The binder covered a surface made of a loop and the helices beside it, on an NTP pyrophosphohydrolase MazG-like domain-containing protein from the TACK group. All structures and outcomes here were computed, and none was tested experimentally.

Target sequence: MMQIREWQKEITRYAVEHGFDWTPKDIDTMLLRIHSEVSEASEAVRDENMKELAEEMADIFIRLANACEVMGIDLEEEVKRKHNKNLLRPKLHGRKRK

Starting binder, a nanobody numbered sequentially along its chain: QVQLQESGGGLVQAGGSLRLSCAASGNIRRIDAWGWYRQAPGKEREFVASITIPGRTKYADSVKGRFTISRDNAKNTVYLQMNSLKPEDTAVYYCAVTLEPLALGEEDLDYWGQGTQVTVSS

In silico complex, binder last:
């Protein structure tokens, strides 16, 4: 089973091999493509097409992993860091943010 | 939904030039790559050229050095400049696009145009 980090590298290797030579300068375009996949996933939900939804969800991840790798972001590590931070948040609902 | 319209085909003498255009409309922000394919009567459709959003181009060996694919982002249009045309280039030329991430094979092309005829007389 491949970890997120391994998927980032493989997806990006395949992208470059097939002419999708994204660079950091392209990050805005890459983010807009992720947004477009999310819109397609929403349409699949409205159409009650669960197979199409699963495919669009995979496309979201593929595009996100590619974008992170191009930008030098270790998504696996960033997700762990953020999740660990969230686990340490106080459960005192109603308290004001400082 | 993406709609594609090719134009610029016609009759030309061997050694001449034509410029094909493929205008895209509809959900164009999802297009990741464009391809040109051609089909002569009685033959299988074959790859001619492709261009990705980052700008990588590919060409069939039979057209390298003679054909140039380019893109105009402002007009959502892709061009195929065909120079030094030969009778063997006679075919219907199709524009196609993929919306799938990282997909450029003919079987991966999601939308196709209606085609434009190119005829090269000897």
């Amino acid at each position: 089973m491949m970890q997120i980090r391994e998927w980032q590298k493989e997806i990006t290797r395949y992208a470059v091999e097939h002419g999708f030579d994204w660079t950091p300068k392209d990050i805005d375009t890459m983010l807009l493509r992720i947004h477009s996949e999310v819109s397609e996933a929403s349409e699949a939900v409205r159409d009650e097409n669960m197979k199409e939804l699963a495919e669009e969800m995979a496309d979201i991840f593929i595009r996100l992993a590619n974008a992170c790798e191009v930008m030098g972001i270790d998504l696996e590590e960033e997700v762990k860091r953020k999740h660990n931070k969230n686990l340490l948040r106080p459960k005192l609902h109603g308290r004001k943010r400082k | 939904q993406v709609q594609l319209q090719e134009s610029g085909g016609g009759l030309v003498q061997a050694g001449g030039s034509l410029r094909l255009s493929c205008a895209a409309s509809g959900n164009i922000r999802r297009i990741d790559a464009w391809g040109w394919y051609r089909q002569a009567p009685g033959k299988e459709r074959e790859f001619v050229a492709s261009i990705t959003i980052p700008g990588r181009t590919k060409y069939a060996d039979s057209v390298k050095g003679r054909f140039t694919i380019s893109r105009d982002n402002a007009k959502n249009t892709v061009y195929l400049q065909m120079n030094s045309l030969k009778p063997e280039d006679t075919a219907v030329y199709y524009c196609a696009v993929t919306l799938e991430p990282l997909a450029l094979g003919e079987e991966d092309l999601d939308y196709w145009g209606q085609g434009t005829q190119v005829t090269v007389s000897s």

The target's loop ran from Gly19 to Trp22, and its Phe20 joined the helical Tyr14, Ala15 and Ile62 in a hydrophobic patch. Nearby lay the charged Arg33, Glu37, Glu40, Asp59 and Arg63. The binder's CDR1 faced mainly charged residues, CDR2 lay along the loop, and CDR3 reached the patch. Substitutions always refer to the binder.

## Variant 1

Arg29Glu and Asp32Val, both in CDR1, made a poorer predicted binder than the starting design. The backbone of Arg29 had hydrogen-bonded to target Arg33, and Asp32 had formed salt bridges with target Arg33 and Arg63. The variant could not be placed reliably, but valine cannot pair with arginine, so lost charge pairing was a plausible cause.

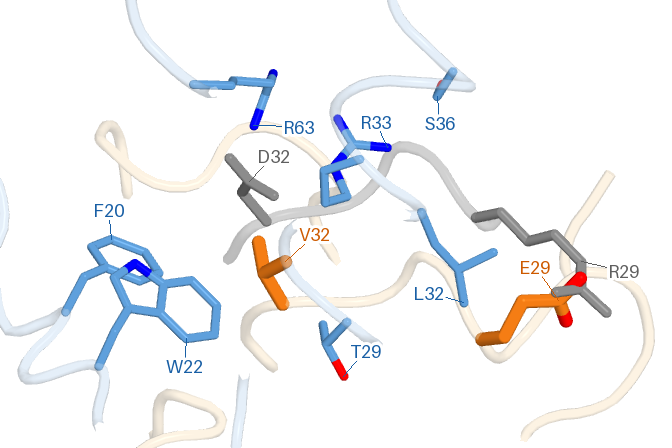
Asp32Val and Arg29Glu near target Phe20, Arg33 and Arg63, with old side chains in gray, new ones in orange and target residues in blue. The close-ups each come from a single predicted structure, whose polar contacts are dashed; a bond that most other predictions lack is treated as absent in the text.

## Variant 2

With Asn27Thr in CDR1 and Ile53Leu in CDR2, the starting design became a poorer predicted binder. Asn27 had hydrogen-bonded to target Glu40, and Ile53 had rested against target Trp22. Both changes were chemically mild, and with no dependable model of the complex the decline went unexplained.

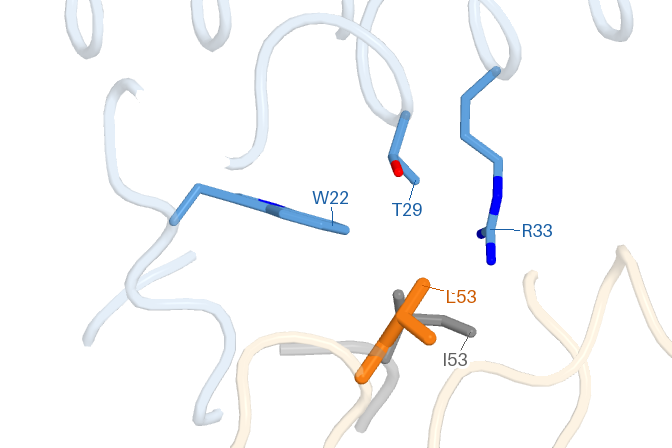
Ile53Leu beside target Trp22, Thr29 and Arg33.

## Variant 3

Leu99Ser and Leu102Phe in CDR3 gave a better predicted binder, and both were carried forward. Leu99 had only grazed target Glu37 and Arg63, whereas Ser99 hydrogen-bonded to that arginine through its backbone. Phe102 kept the leucine's contacts with target Tyr14, Ala15, Phe20 and Ile62 and also reached Asn66, suggesting that the ring filled the patch more fully. The pair improved the prediction even though CDR1 lost bonds to target Glu40 (from Asn27), Arg33 (from Arg29) and Glu37 (from Arg30).

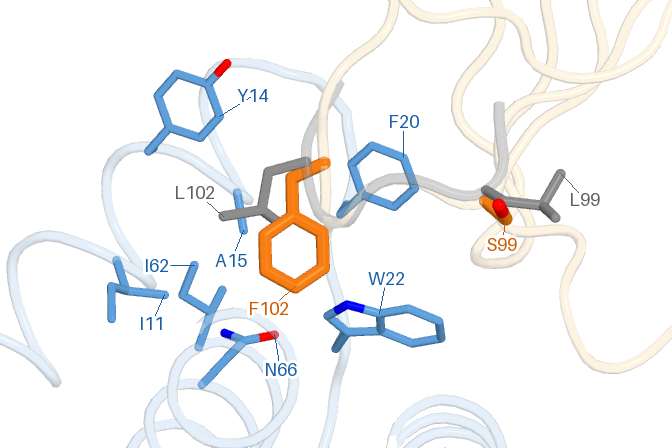
Leu102Phe and Leu99Ser, with target Tyr14, Ala15, Phe20, Ile62 and Asn66.

## Variant 4

Combining Arg29Trp, Arg30His, Ile53Lys and Phe102Met produced a poorer predicted binder than the best design so far. Trp29 merely brushed the target, and Lys53 lay against target Trp22 and Thr29. His30 made a backbone hydrogen bond to target Arg33 but gave up the salt bridge to Glu40, while Met102 no longer reached target Ile62. Either loss could have contributed.

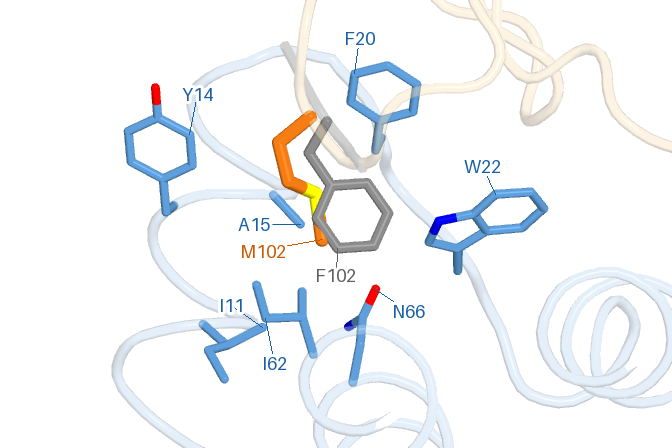
Phe102Met among target Tyr14, Ala15, Phe20 and Ile62.

## Variant 5

A much poorer predicted binder resulted from Ile31Lys, Asp32Thr, Ile53Phe and Arg56Asn. Its placement was uncertain. Arg56 in CDR2 had hydrogen-bonded to the backbone of target Val16 and formed a salt bridge with Asp21. Neutral side chains at binder positions 32 and 56 could not keep their salt bridges, and Lys31 may have brought positive charge near target Arg33.

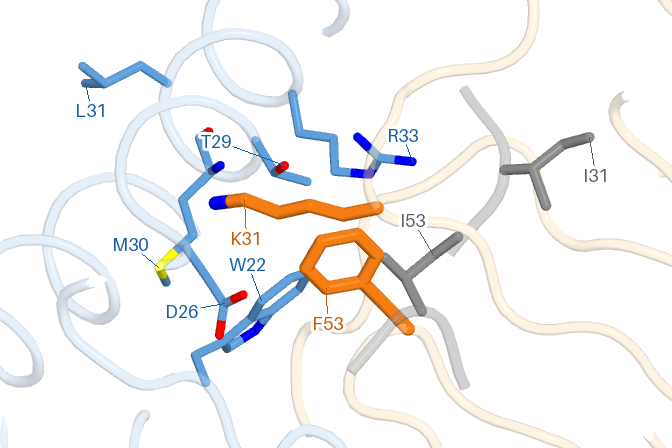
Ile31Lys and Ile53Phe, laid onto the earlier design's pose, near target Trp22, Thr29 and Arg33.

## Variant 6

Pro101Asp with Phe102Asp turned the best design so far into a far poorer predicted binder. Pro101 had sat against target Asp59, Ile62 and Arg63, with Phe102 in the hydrophobic patch. No reliable arrangement emerged, probably because carboxylates are costly to bury there and one could have been repelled by target Asp59.

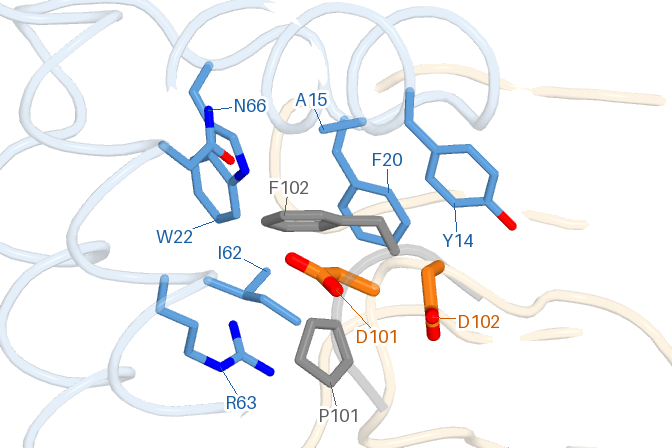
Phe102Asp and Pro101Asp, with target Tyr14, Phe20, Ile62 and Arg63.

## Variant 7

The variant carrying Thr52His and Ser99Arg was a poorer predicted binder. Thr52 had hydrogen-bonded to the backbone of target Gly19, but His52 touched only Phe20. The binder's Pro54 also lost contact with target Phe20 and Asp21, and Arg56 lost its bond to target Val16, as though the larger ring had lifted CDR2 off the loop. Arg99 traded the bond to target Arg63 for a salt bridge with Glu40, which evidently did not compensate.

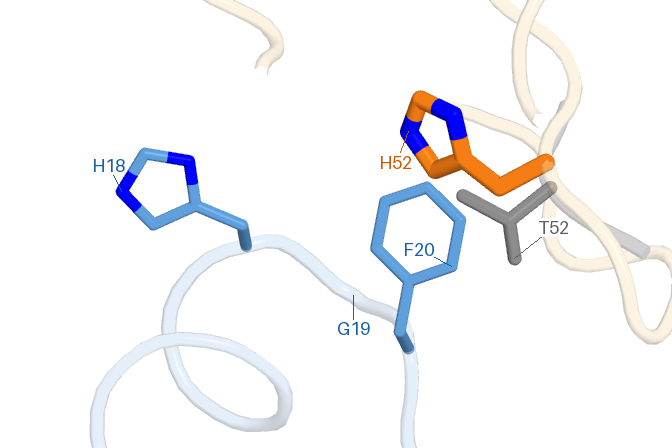
Thr52His next to target His18, Gly19 and Phe20.

## Variant 8

Arg29Thr and Leu104Ile left an essentially unchanged predicted binder and were not kept. Arg29 had leaned on target Leu32, whereas Thr29 hydrogen-bonded to target Ser36 and, through its backbone, to Arg33. Ile104 met target Phe20 as leucine had. Added hydrogen bonds thus brought no clear benefit, perhaps because they only replaced bonds to water.

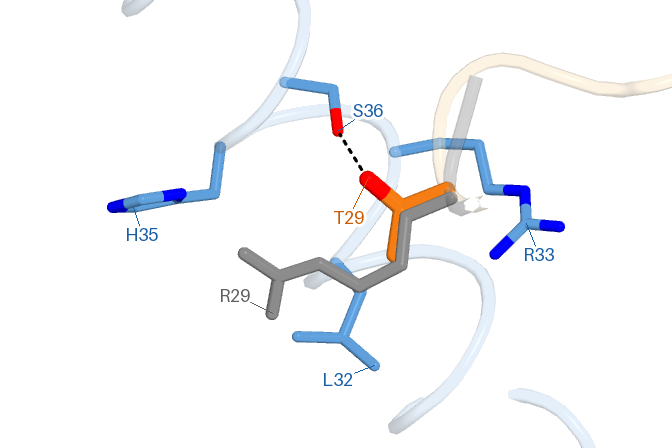
Arg29Thr beside target Leu32, Arg33 and Ser36.

## Variant 9

Together, Arg29Ile, Ile53Gly, Thr98Ser and Pro101Val yielded a better predicted binder, which became the best design so far. Ile29 lay against target Ser36 and made a backbone hydrogen bond to Arg33. Gly53 retained only a glancing contact with target Trp22, and position 98 made no steady contact before or after. Val101 kept target Asp59 and Arg63 but not Ile62, and Ser99 lost its bond to target Arg63. These contacts did not readily explain the gain, and no single substitution could be credited.

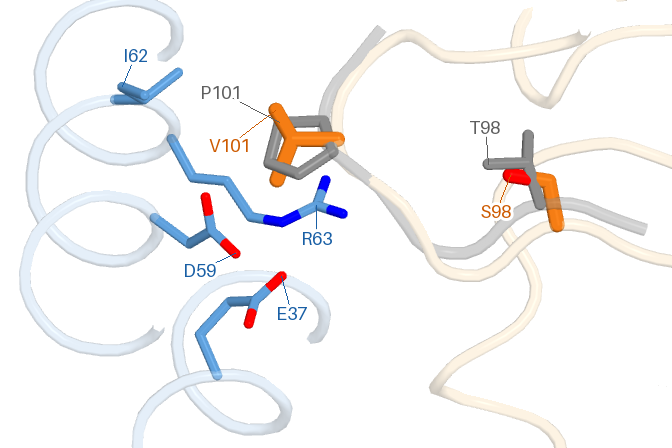
Pro101Val and Thr98Ser, with target Glu37, Asp59, Ile62 and Arg63.

## Variant 10

Asp32Asn and the reversion Val101Pro led to a poorer predicted binder. Asn32 still reached target Arg33 and Arg63, but with neutral hydrogen bonds in place of salt bridges. Pro101 touched the same residues as valine. Since asparagine closely matches aspartate in shape, the result pointed to the value of the negative charge, although the proline may have shared the blame.

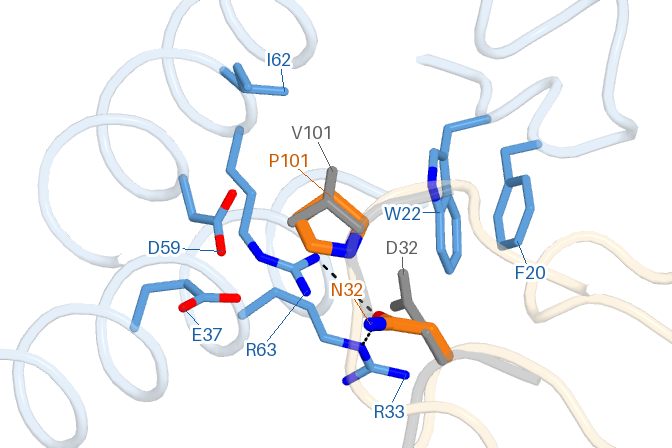
Val101Pro and Asp32Asn near target Arg33, Asp59 and Arg63.

## Variant 11

Leu104Thr and Gly105Arg in CDR3 made neither a better nor a poorer predicted binder and were dropped. Neither position had a steady target contact beforehand. Thr104 picked up target Phe20 while the binder's Ala33 lost it, and Arg105 found no partner. This stretch appeared to be a tolerant edge of the interface.

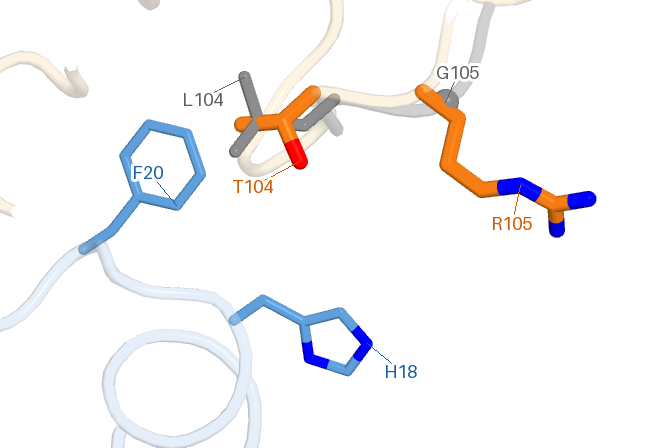
Leu104Thr and Gly105Arg, with target His18 and Phe20.

## Variant 12

Introducing Asp32Arg, Thr52Asp, Arg56Glu and Phe102Ile gave a much poorer predicted binder. The complex could not be modelled with confidence. On the earlier geometry, Arg32 would have faced target Arg33 and Arg63, and Glu56 would have faced target Asp21, turning attraction into repulsion. The other substitutions disturbed the hydrogen bond to target Gly19 and removed the ring from the patch, so several causes were possible.

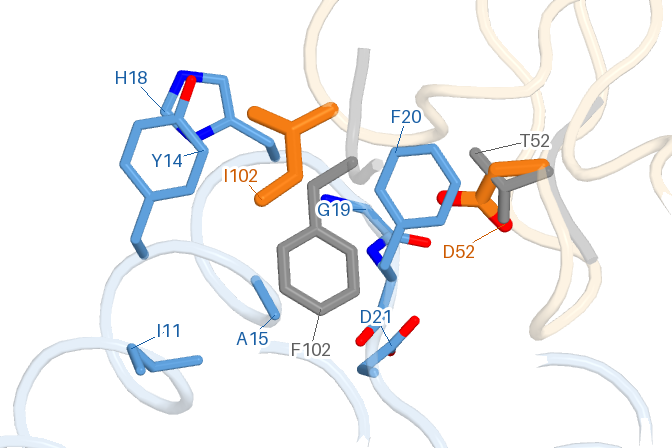
Phe102Ile and Thr52Asp, laid onto the earlier design's pose, near target Tyr14, Gly19, Phe20 and Asp21.

## Variant 13

After Pro54Met and Ala103Ile, the design was a far poorer predicted binder. Pro54 had nestled against target Phe20, Asp21 and Trp22, while Ala103 had just skimmed Phe20. No trustworthy placement was found. Methionine may have lacked the compact, rigid fit of proline, or isoleucine may have crowded the neighbouring Phe102.

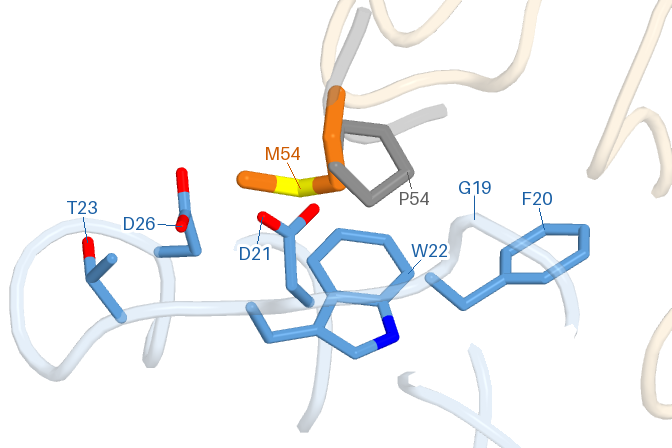
Pro54Met beside target Phe20, Asp21 and Trp22.

## Variant 14

Asn27Ser, Ile29Gln, Pro54Ser and Arg56Phe amounted to a markedly poorer predicted binder. Position 27 stayed out of steady contact, and Gln29 only brushed target Arg33 and Ser36. Ser54 hydrogen-bonded to the backbone of target Gly19 and Asp21 but lost Phe20. Phe56 still covered target Gly19, without the arginine's bonds to Val16 and Asp21. The new hydrogen bonds seemed a poor exchange for the original grip on the loop.

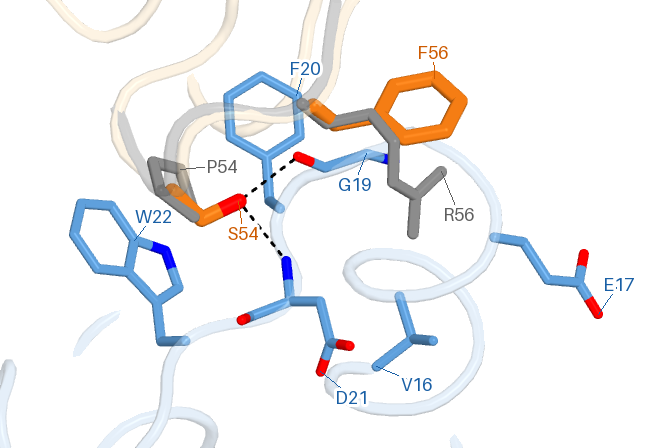
Pro54Ser and Arg56Phe along target Val16, Gly19, Phe20, Asp21 and Trp22.

## Variant 15

Pairing Arg56Val with Phe102Arg made a much poorer predicted binder. Its position on the target was unresolved. Valine could supply neither the salt bridge to target Asp21 nor the side-chain hydrogen bond to Val16, and Arg102 would have brought a charge into the hydrophobic patch.

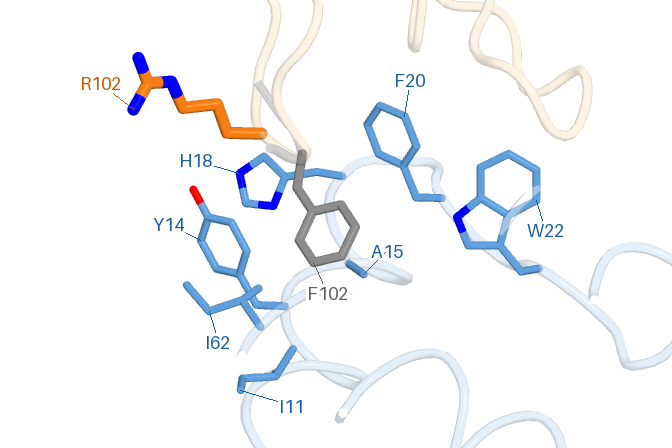
Phe102Arg among target Tyr14, Ala15, Phe20 and Ile62.

## Variant 16

Ala103Gly and Leu109Met in CDR3 produced a better predicted binder and were both retained. Gly103, like alanine, only skimmed target Phe20, and neither residue at position 109 touched the target steadily. Elsewhere, Val101 gained contact with target Ile62 and Phe102 with target Ile11. The effect was probably indirect, with CDR3 settling more closely into the patch.

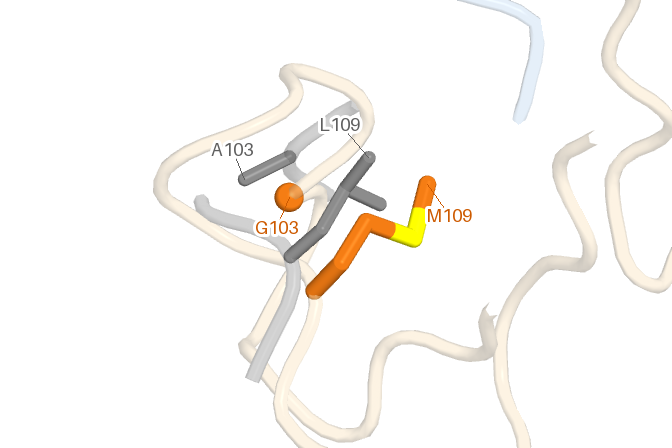
Ala103Gly and Leu109Met, with no target residue close enough to be drawn.

## Variant 17

Gly53Asn, Arg56Pro, Ser99Gly and Glu100Lys resulted in a poorer predicted binder. Asn53 made fuller contact with target Trp22. Gly99 kept the backbone bond to target Arg63 that Ser99 had by then regained, and Lys100 grazed that arginine as glutamate had. The clearest loss was at Pro56, which touched target Gly19 but could not bond to Val16 or Asp21.

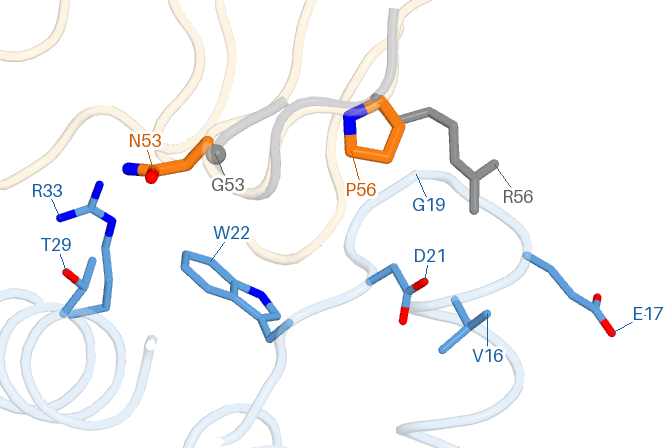
Arg56Pro and Gly53Asn near target Val16, Gly19, Asp21 and Trp22.

## The overall best design

Variant 16 was the best design, carrying Arg29Ile, Ile53Gly, Thr98Ser, Leu99Ser, Pro101Val, Leu102Phe, Ala103Gly and Leu109Met. It was a far better predicted binder than the start, although confidence in its interface was only moderate.

Final sequence: QVQLQESGGGLVQAGGSLRLSCAASGNIIRIDAWGWYRQAPGKEREFVASITGPGRTKYADSVKGRFTISRDNAKNTVYLQMNSLKPEDTAVYYCAVSSEVFGLGEEDMDYWGQGTQVTVSS

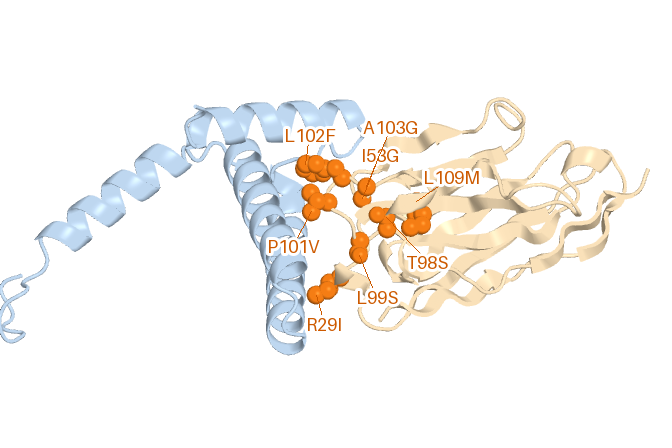
The final complex, with the target in pale blue, the binder in pale orange and side chains that differ from the start as orange spheres.

## What the predictions favored

Substitutions always came in groups, so preferences at single positions remained inferences. In CDR3, the predictions favored an aromatic residue at position 102, filling the patch of target Ile11, Tyr14, Ala15, Phe20 and Ile62. A compact nonpolar residue suited position 101, and small ones suited 99 and 103.

In CDR1, they favored aspartate at position 32 to pair with target Arg33 and Arg63, with Arg30 meeting target Glu40. In CDR2, they favored Thr52 for the backbone of target Gly19, Pro54 against the loop, and Arg56 for target Val16 and Asp21. Every variant that replaced binder residue 32, 52, 54 or 56 was a poorer predicted binder, whereas positions 29, 104 and 105 accepted some variety.

The predictions argued against burying charge in the hydrophobic patch, neutralizing or reversing the salt bridges at positions 32 and 56, and adding bulk at 52 or 54. Extra hydrogen bonds were not in themselves a sign of improvement.